Target, a DUF523 domain-containing protein from Ellagibacter: MRIAVSACLLGETCRYDGRSKPCARVQELVALGHELVPICPEVTGGLPTPRTPCEIVRAPRMKGKKAHTANEHSWTILDASGADRTAAYARGAQAELARAKEAGCELAILKAKSPSCGSGEVYDGTFSGTLVPGWGIAAAAFRDAGIAVIDETADFSRLANG

Starting binder, a nanobody numbered sequentially along its chain: QVQLQESGGGLVQAGGSLRLSCAASERISSFKVVGWFRQGPGKEREFAAAILIKFDVTYYADSVKGRFTISRDNDKNTVYLQMNSLKPDDTAVYYCAAVSSNQGGPRLDEDDVDYWGQGTQVTVSS

Modelled complex:
Amino acid sequence: MRIAVSACLLGETCRYDGRSKPCARVQELVALGHELVPICPEVTGGLPTPRTPCEIVRAPRMKGKKAHTANEHSWTILDASGADRTAAYARGAQAELARAKEAGCELAILKAKSPSCGSGEVYDGTFSGTLVPGWGIAAAAFRDAGIAVIDETADFSRLANG
Amino acid sequence: QVQLQESGGGLVQAGGSLRLSCAASERISSFKVVGWFRQGPGKEREFAAAILIKFDVTYYADSVKGRFTISRDNDKNTVYLQMNSLKPDDTAVYYCAAVSSNQGGPRLDEDDVDYWGQGTQVTVSS
């Protein structure tokens, strides 16, 4: 099976702090015949390593203003210093999705809680360590394109047999 | 209309085991995720376990990891929750939950659930 994987789970030092989060269980999938496609949407979108950490910030409350287009984003990415990283996140998400689709990925194993890769929970944009339900920007793009998204906390031991 | 029917609840002593079943009125392969939530006395309903049907990938809440095992039998259109080493804190109504849309993930959020069962009571005595 072809599987997109957050590159930091494979030992790449591409996280915002310049570290990795290697996961042996993900790495073992190669020995079982799976083909891994490493992705890092933040780096692919043009962000440096290291970089100021980011969180997804919900759109400010509308004060009588209405959206004029149906496809406007309802989210913004800010780093901890307040710099807007939204375009880099969007660009990286779409570039990595295109690569995963071209490679024929059926599944993505993306880093838990990440503003790019988190699936089902993300930090709330206050930089306080508070988690809320939500999806990282790349994770949501993969999900919406029909690529199943899981994280490294899942039990995927049964993939070994199929 | 999709229906989920739980069974297998009951009274058990601490340290004991129970197996819950969730029988679906449709093929479970038509769902993306099937899982279990639970609601203890005076508590909010909380996620317990889920299975991503296509890939046989499972998630567990930290409070049940290592003690509970979710599984499925496609031929019987049934998902199971094997509960071992039960504690009084596991006392709850257990709900089967299913997601058929692409909007949910295997880490279930209550708001993403498309279909709920009626619940089955599990009581763990000390």

The site combines target strand residues, including L107, A148 and I150, with neighbouring loops. From the binder's CDR2, F55 and V57 rest on largely hydrophobic surface, while D56 forms a salt bridge with target R158. From CDR3, R107 pairs with target E121 and D151. All structures and outcomes here come from computer prediction, with no binding measured. Each design makes a substitution in the parent sequence, meaning the best binder so far.

If you try G105E in the binder, what do you anticipate for binding?

Prediction: A large decline. Like the glycine it replaces in CDR3, the glutamate only grazes target W135. The binder shifts, however, and its R107 stops packing against target E121. The loop may accommodate a side chain poorly here.

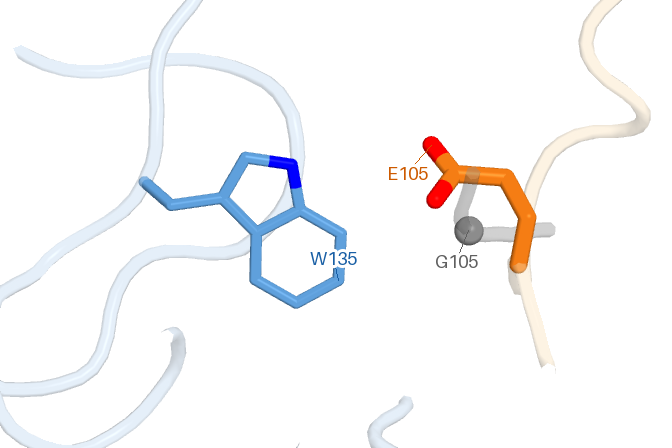
G105E beside target W135, with the old side chain in gray, the new one in orange and target residues in blue. The close-ups each come from a single predicted structure, whose polar contacts are dashed; the text counts only contacts that most of the models share.

Does V57L leave the target bound more firmly than the parent sequence does?

Prediction: No, far less firmly. Leucine keeps valine's contacts with target I150, F156 and L159 and also reaches L107, but binder F55 loses touch with L159. The larger side chain probably disturbs a close hydrophobic fit.

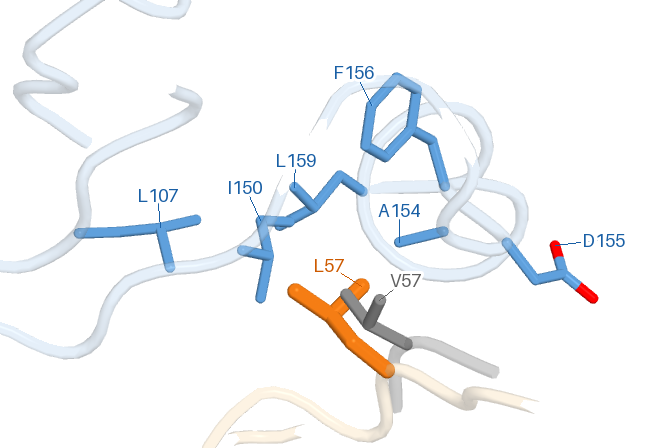
V57L among target L107, I150, F156 and L159.

Is the G105D design expected to keep, gain or lose binding?

Prediction: Likely to lose it. Aspartate packs against target W135, which glycine only brushes. The closer contact brings no benefit, perhaps because an acid is a poor partner for an aromatic ring, or because the loop needs glycine's flexibility.

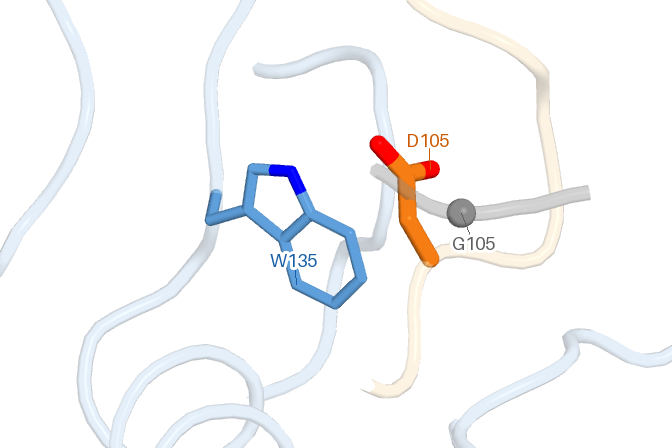
G105D beside target W135.

Up, down or flat: binding after Y59D?

Prediction: Up. This CDR2 tyrosine packs on target I150, D151 and A154 and hydrogen bonds to the D151 backbone. Aspartate keeps only the A154 packing and brings its negative charge near D151, so the local contacts do not explain the gain. It may arise in CDR3, where binder G104 now makes a backbone-to-backbone hydrogen bond with target V149. Y59D is carried into the parent sequence.

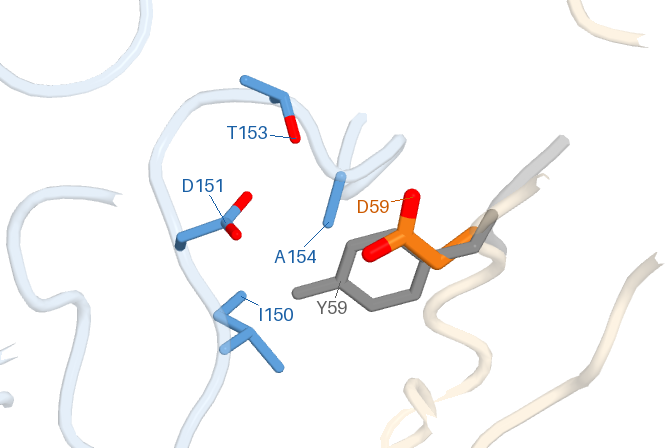
Y59D near target I150, D151 and A154.

What would you expect F55L to do to binding?

Prediction: A decline. Phenylalanine spreads over target M1, E106, L107, A148 and L159, whereas leucine reaches only L107 and L159. Both are hydrophobic, so the breadth of the ring seems to be what matters.

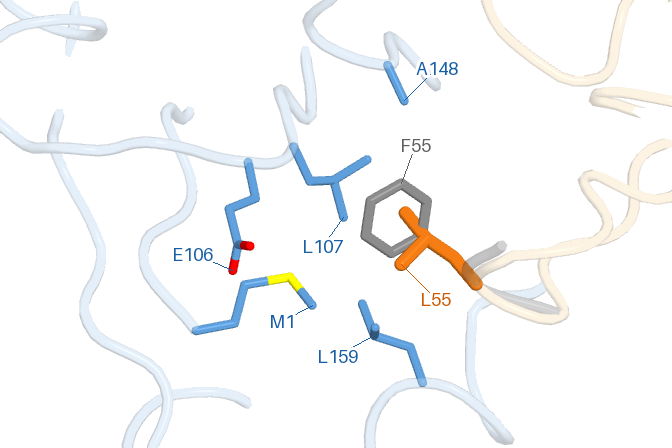
F55L with target M1, E106, L107, A148 and L159.

With D59E, is the target held more firmly than by the parent sequence?

Prediction: No, less firmly. Glutamate still packs on target A154 and adds hydrogen bonds to T153 and the A154 backbone. Its charge remains near target D151, as aspartate's does, and the contacts leave it unclear why the longer acid fares worse.

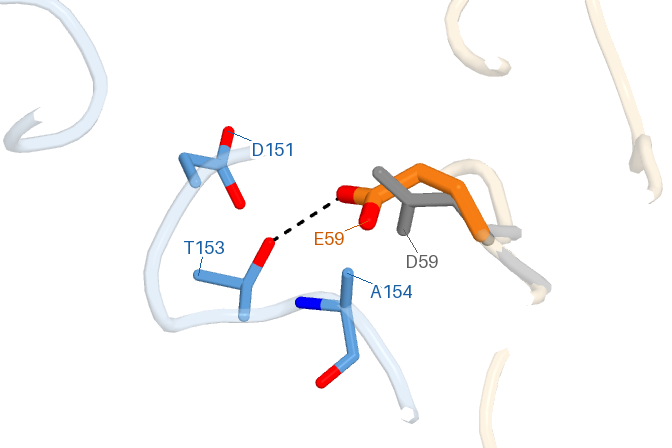
D59E near target D151, T153 and A154.

Should the R107K design keep, gain or lose binding?

Prediction: Likely to keep it. In the current parent sequence, binder R107 packs on target G120. Lysine instead forms a salt bridge with target D151 and a hydrogen bond to T153. Either positive side chain appears to suit this acidic area, and with no clear gain, arginine stays.

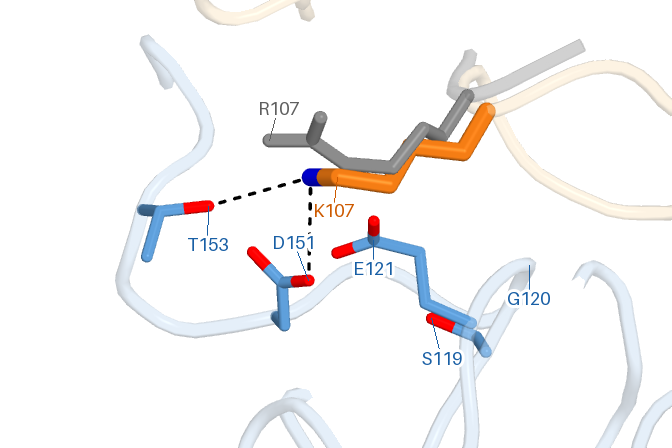
R107K near target G120, D151 and T153.

After G104W, does binding rise, fall or stay level?

Prediction: It falls. Tryptophan packs against target K66, W135 and R143, and binder D111 gains contact with target K65. But the backbone hydrogen bond from position 104 to target V149 disappears, as does binder R107's packing on target G120. The added surface apparently cannot repay those losses.

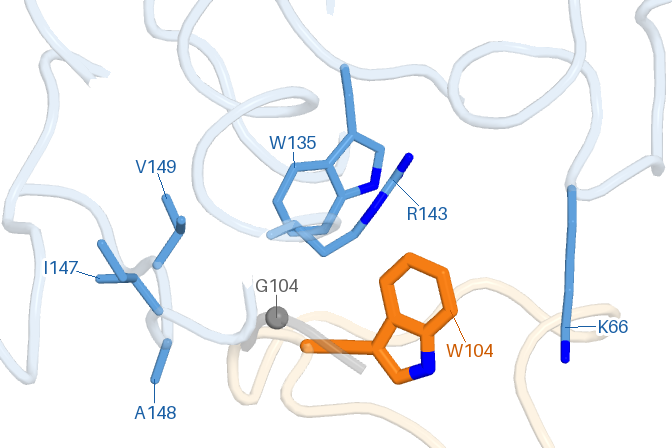
G104W with target K66, W135, R143 and V149.

Suppose you make G104E: what happens to binding?

Prediction: A large decline. Glutamate lies against target G146 and A148, and glycine's bond to V149 is lost. Neither new neighbour offers a positive charge, so the acid probably gives up water for little return.

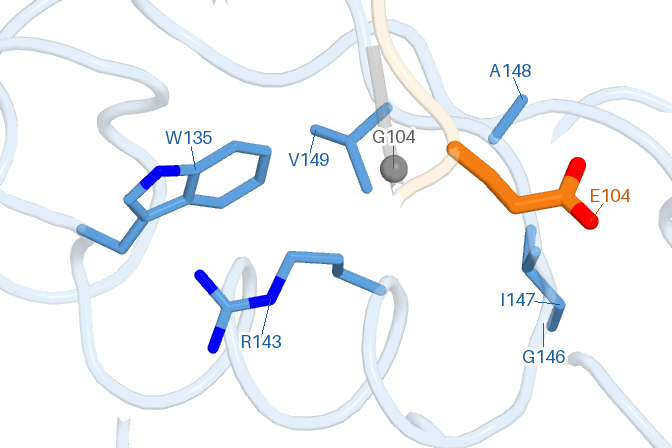
G104E near target G146, A148 and V149.

Does V57M give a firmer hold on the target than the parent sequence has?

Prediction: No, a far weaker one. Valine packs on target I150 and F156, but with methionine the binder cannot be placed reliably, so there are no new contacts to read. A short, branched side chain may fit where a long, flexible one does not.

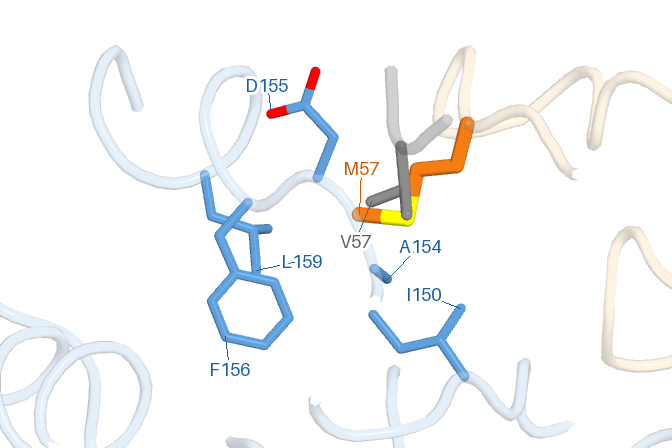
V57M with target I150 and F156.

Would you expect the G104Y design to keep, gain or lose binding?

Prediction: Likely to lose it. Tyrosine settles against target G146 and A148, and the backbone bond to V149 is again absent. Having no side chain may be what lets glycine come close enough to the target strand.

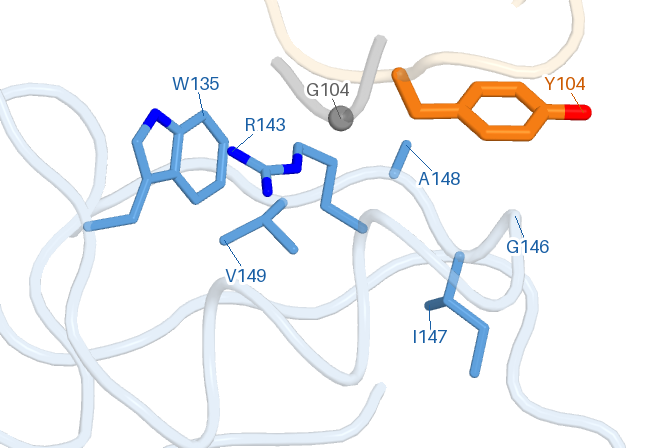
G104Y near target G146, A148 and V149.

Up, down or flat for binding with V57W?

Prediction: Down, and sharply. Valine's fit against target I150 and F156 gives way to a complex too uncertain to interpret. Since leucine and methionine also fare badly, the likely problem is size.

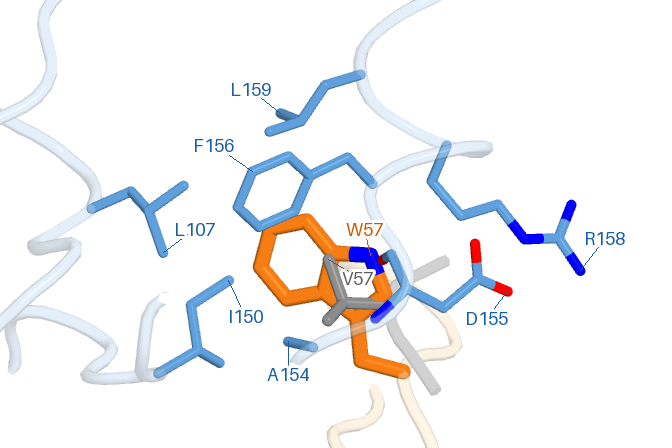
V57W with target I150, F156 and L159.

What outcome do you anticipate for binding if the substitution is G105R?

Prediction: A decline. Glycine lightly contacts target W135 and V149, while arginine packs on S119, G120 and W135. Binder R107 meanwhile loses its own contact with G120. With both charges now disfavoured at 105, the side chain itself may be the burden.

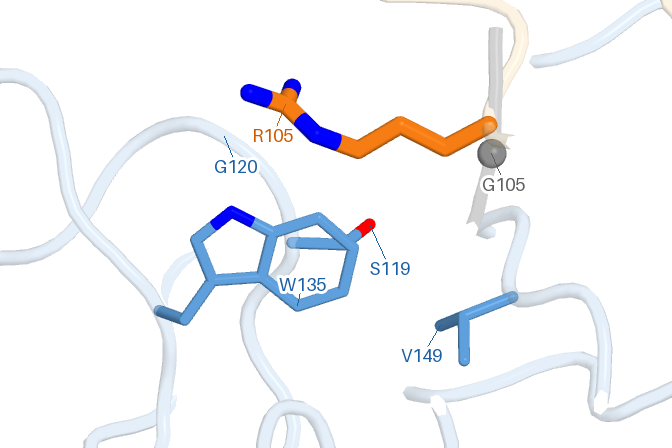
G105R near target S119, G120 and W135.

Is the target bound more firmly with L52E than with the parent sequence?

Prediction: No, much less firmly. This CDR2 leucine only skims target A148 and I150, yet with glutamate no dependable binding arrangement emerges. A charge may be unwelcome beside that nonpolar surface, or leucine may support the shape of its own loop.

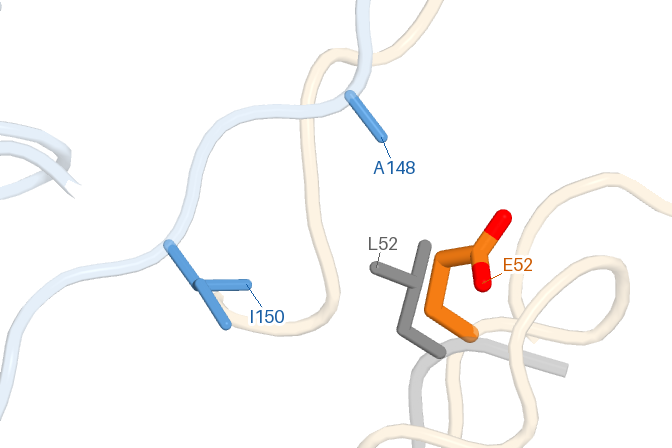
L52E beside target A148 and I150.

Keep, gain or lose: what does the G104S design do to binding?

Prediction: Likely to lose binding. Serine makes only glancing contact with target W135 and R143, and the backbone bond to V149 is gone. Even a small side chain seems enough to disrupt that pairing.

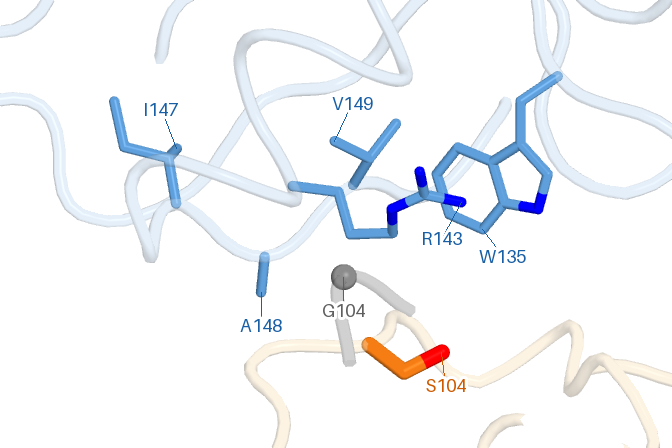
G104S near target W135, R143 and V149.

Does D59L send binding up or down, or leave it flat?

Prediction: Up. Leucine keeps the packing on target A154 without setting a negative charge beside D151. Binder R107 also gains hydrogen bonds to target T153 and the S119 backbone, and binder D109 comes to rest on target P133. Relief of the repulsion plausibly helps CDR3 settle. The parent sequence now carries L59.

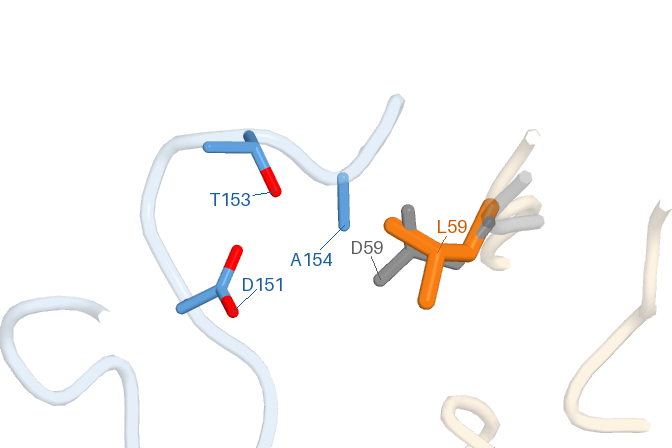
D59L near target D151, T153 and A154.

If you try G104D, what do you expect for binding?

Prediction: A large decline. Aspartate merely brushes target R143, forming no salt bridge, and gives up the backbone bond to V149. Binder R107 loses its hydrogen bond to target T153 and binder D109 leaves target P133, which suggests that the disturbance spreads along CDR3.

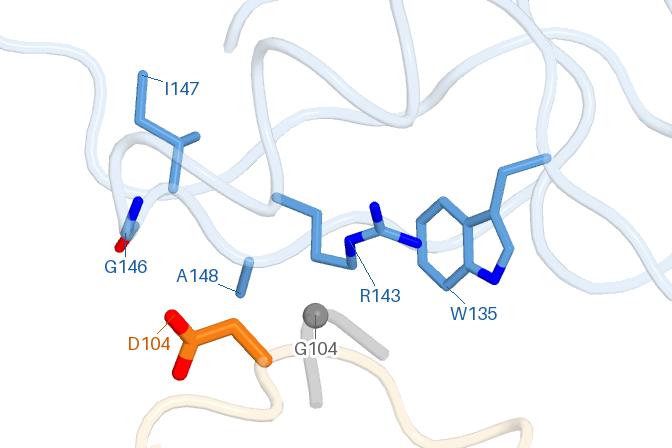
G104D near target R143, G146 and A148.

The best design overall differs from the start only by Y59L, reached by way of aspartate. It is predicted to bind far better than the starting nanobody, and its interface is modelled with confidence.

Final sequence: QVQLQESGGGLVQAGGSLRLSCAASERISSFKVVGWFRQGPGKEREFAAAILIKFDVTLYADSVKGRFTISRDNDKNTVYLQMNSLKPDDTAVYYCAAVSSNQGGPRLDEDDVDYWGQGTQVTVSS

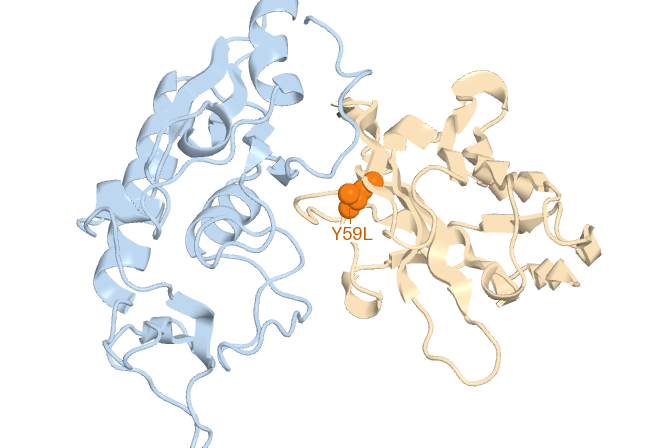
The whole final complex, with the target in pale blue, the binder in pale orange and the changed side chain at position 59 as orange spheres.

So what does this target want from a binder? In CDR2, the predictions favor closely fitted hydrophobic residues: a broad ring at 55 across target L107, A148 and L159, and a compact valine at 57 against I150, F156 and L159. At 59 they favor uncharged leucine beside target A154 over tyrosine or either acid. Binder D56 pairs with target R158 and binder T58 makes a backbone bond with target D155, though neither position is varied here.

In CDR3, the predictions favor glycine at 104, whose backbone bonds to target V149, and glycine at 105. Binder P106 rests on target I150, and a positive side chain at 107 suits the area around target E121 and D151, with lysine about equal to arginine in the one comparison made. They argue against enlarging 57, shrinking 55, putting glutamate at 52 or adding side chains at 104 and 105, even where a substitution creates new contacts.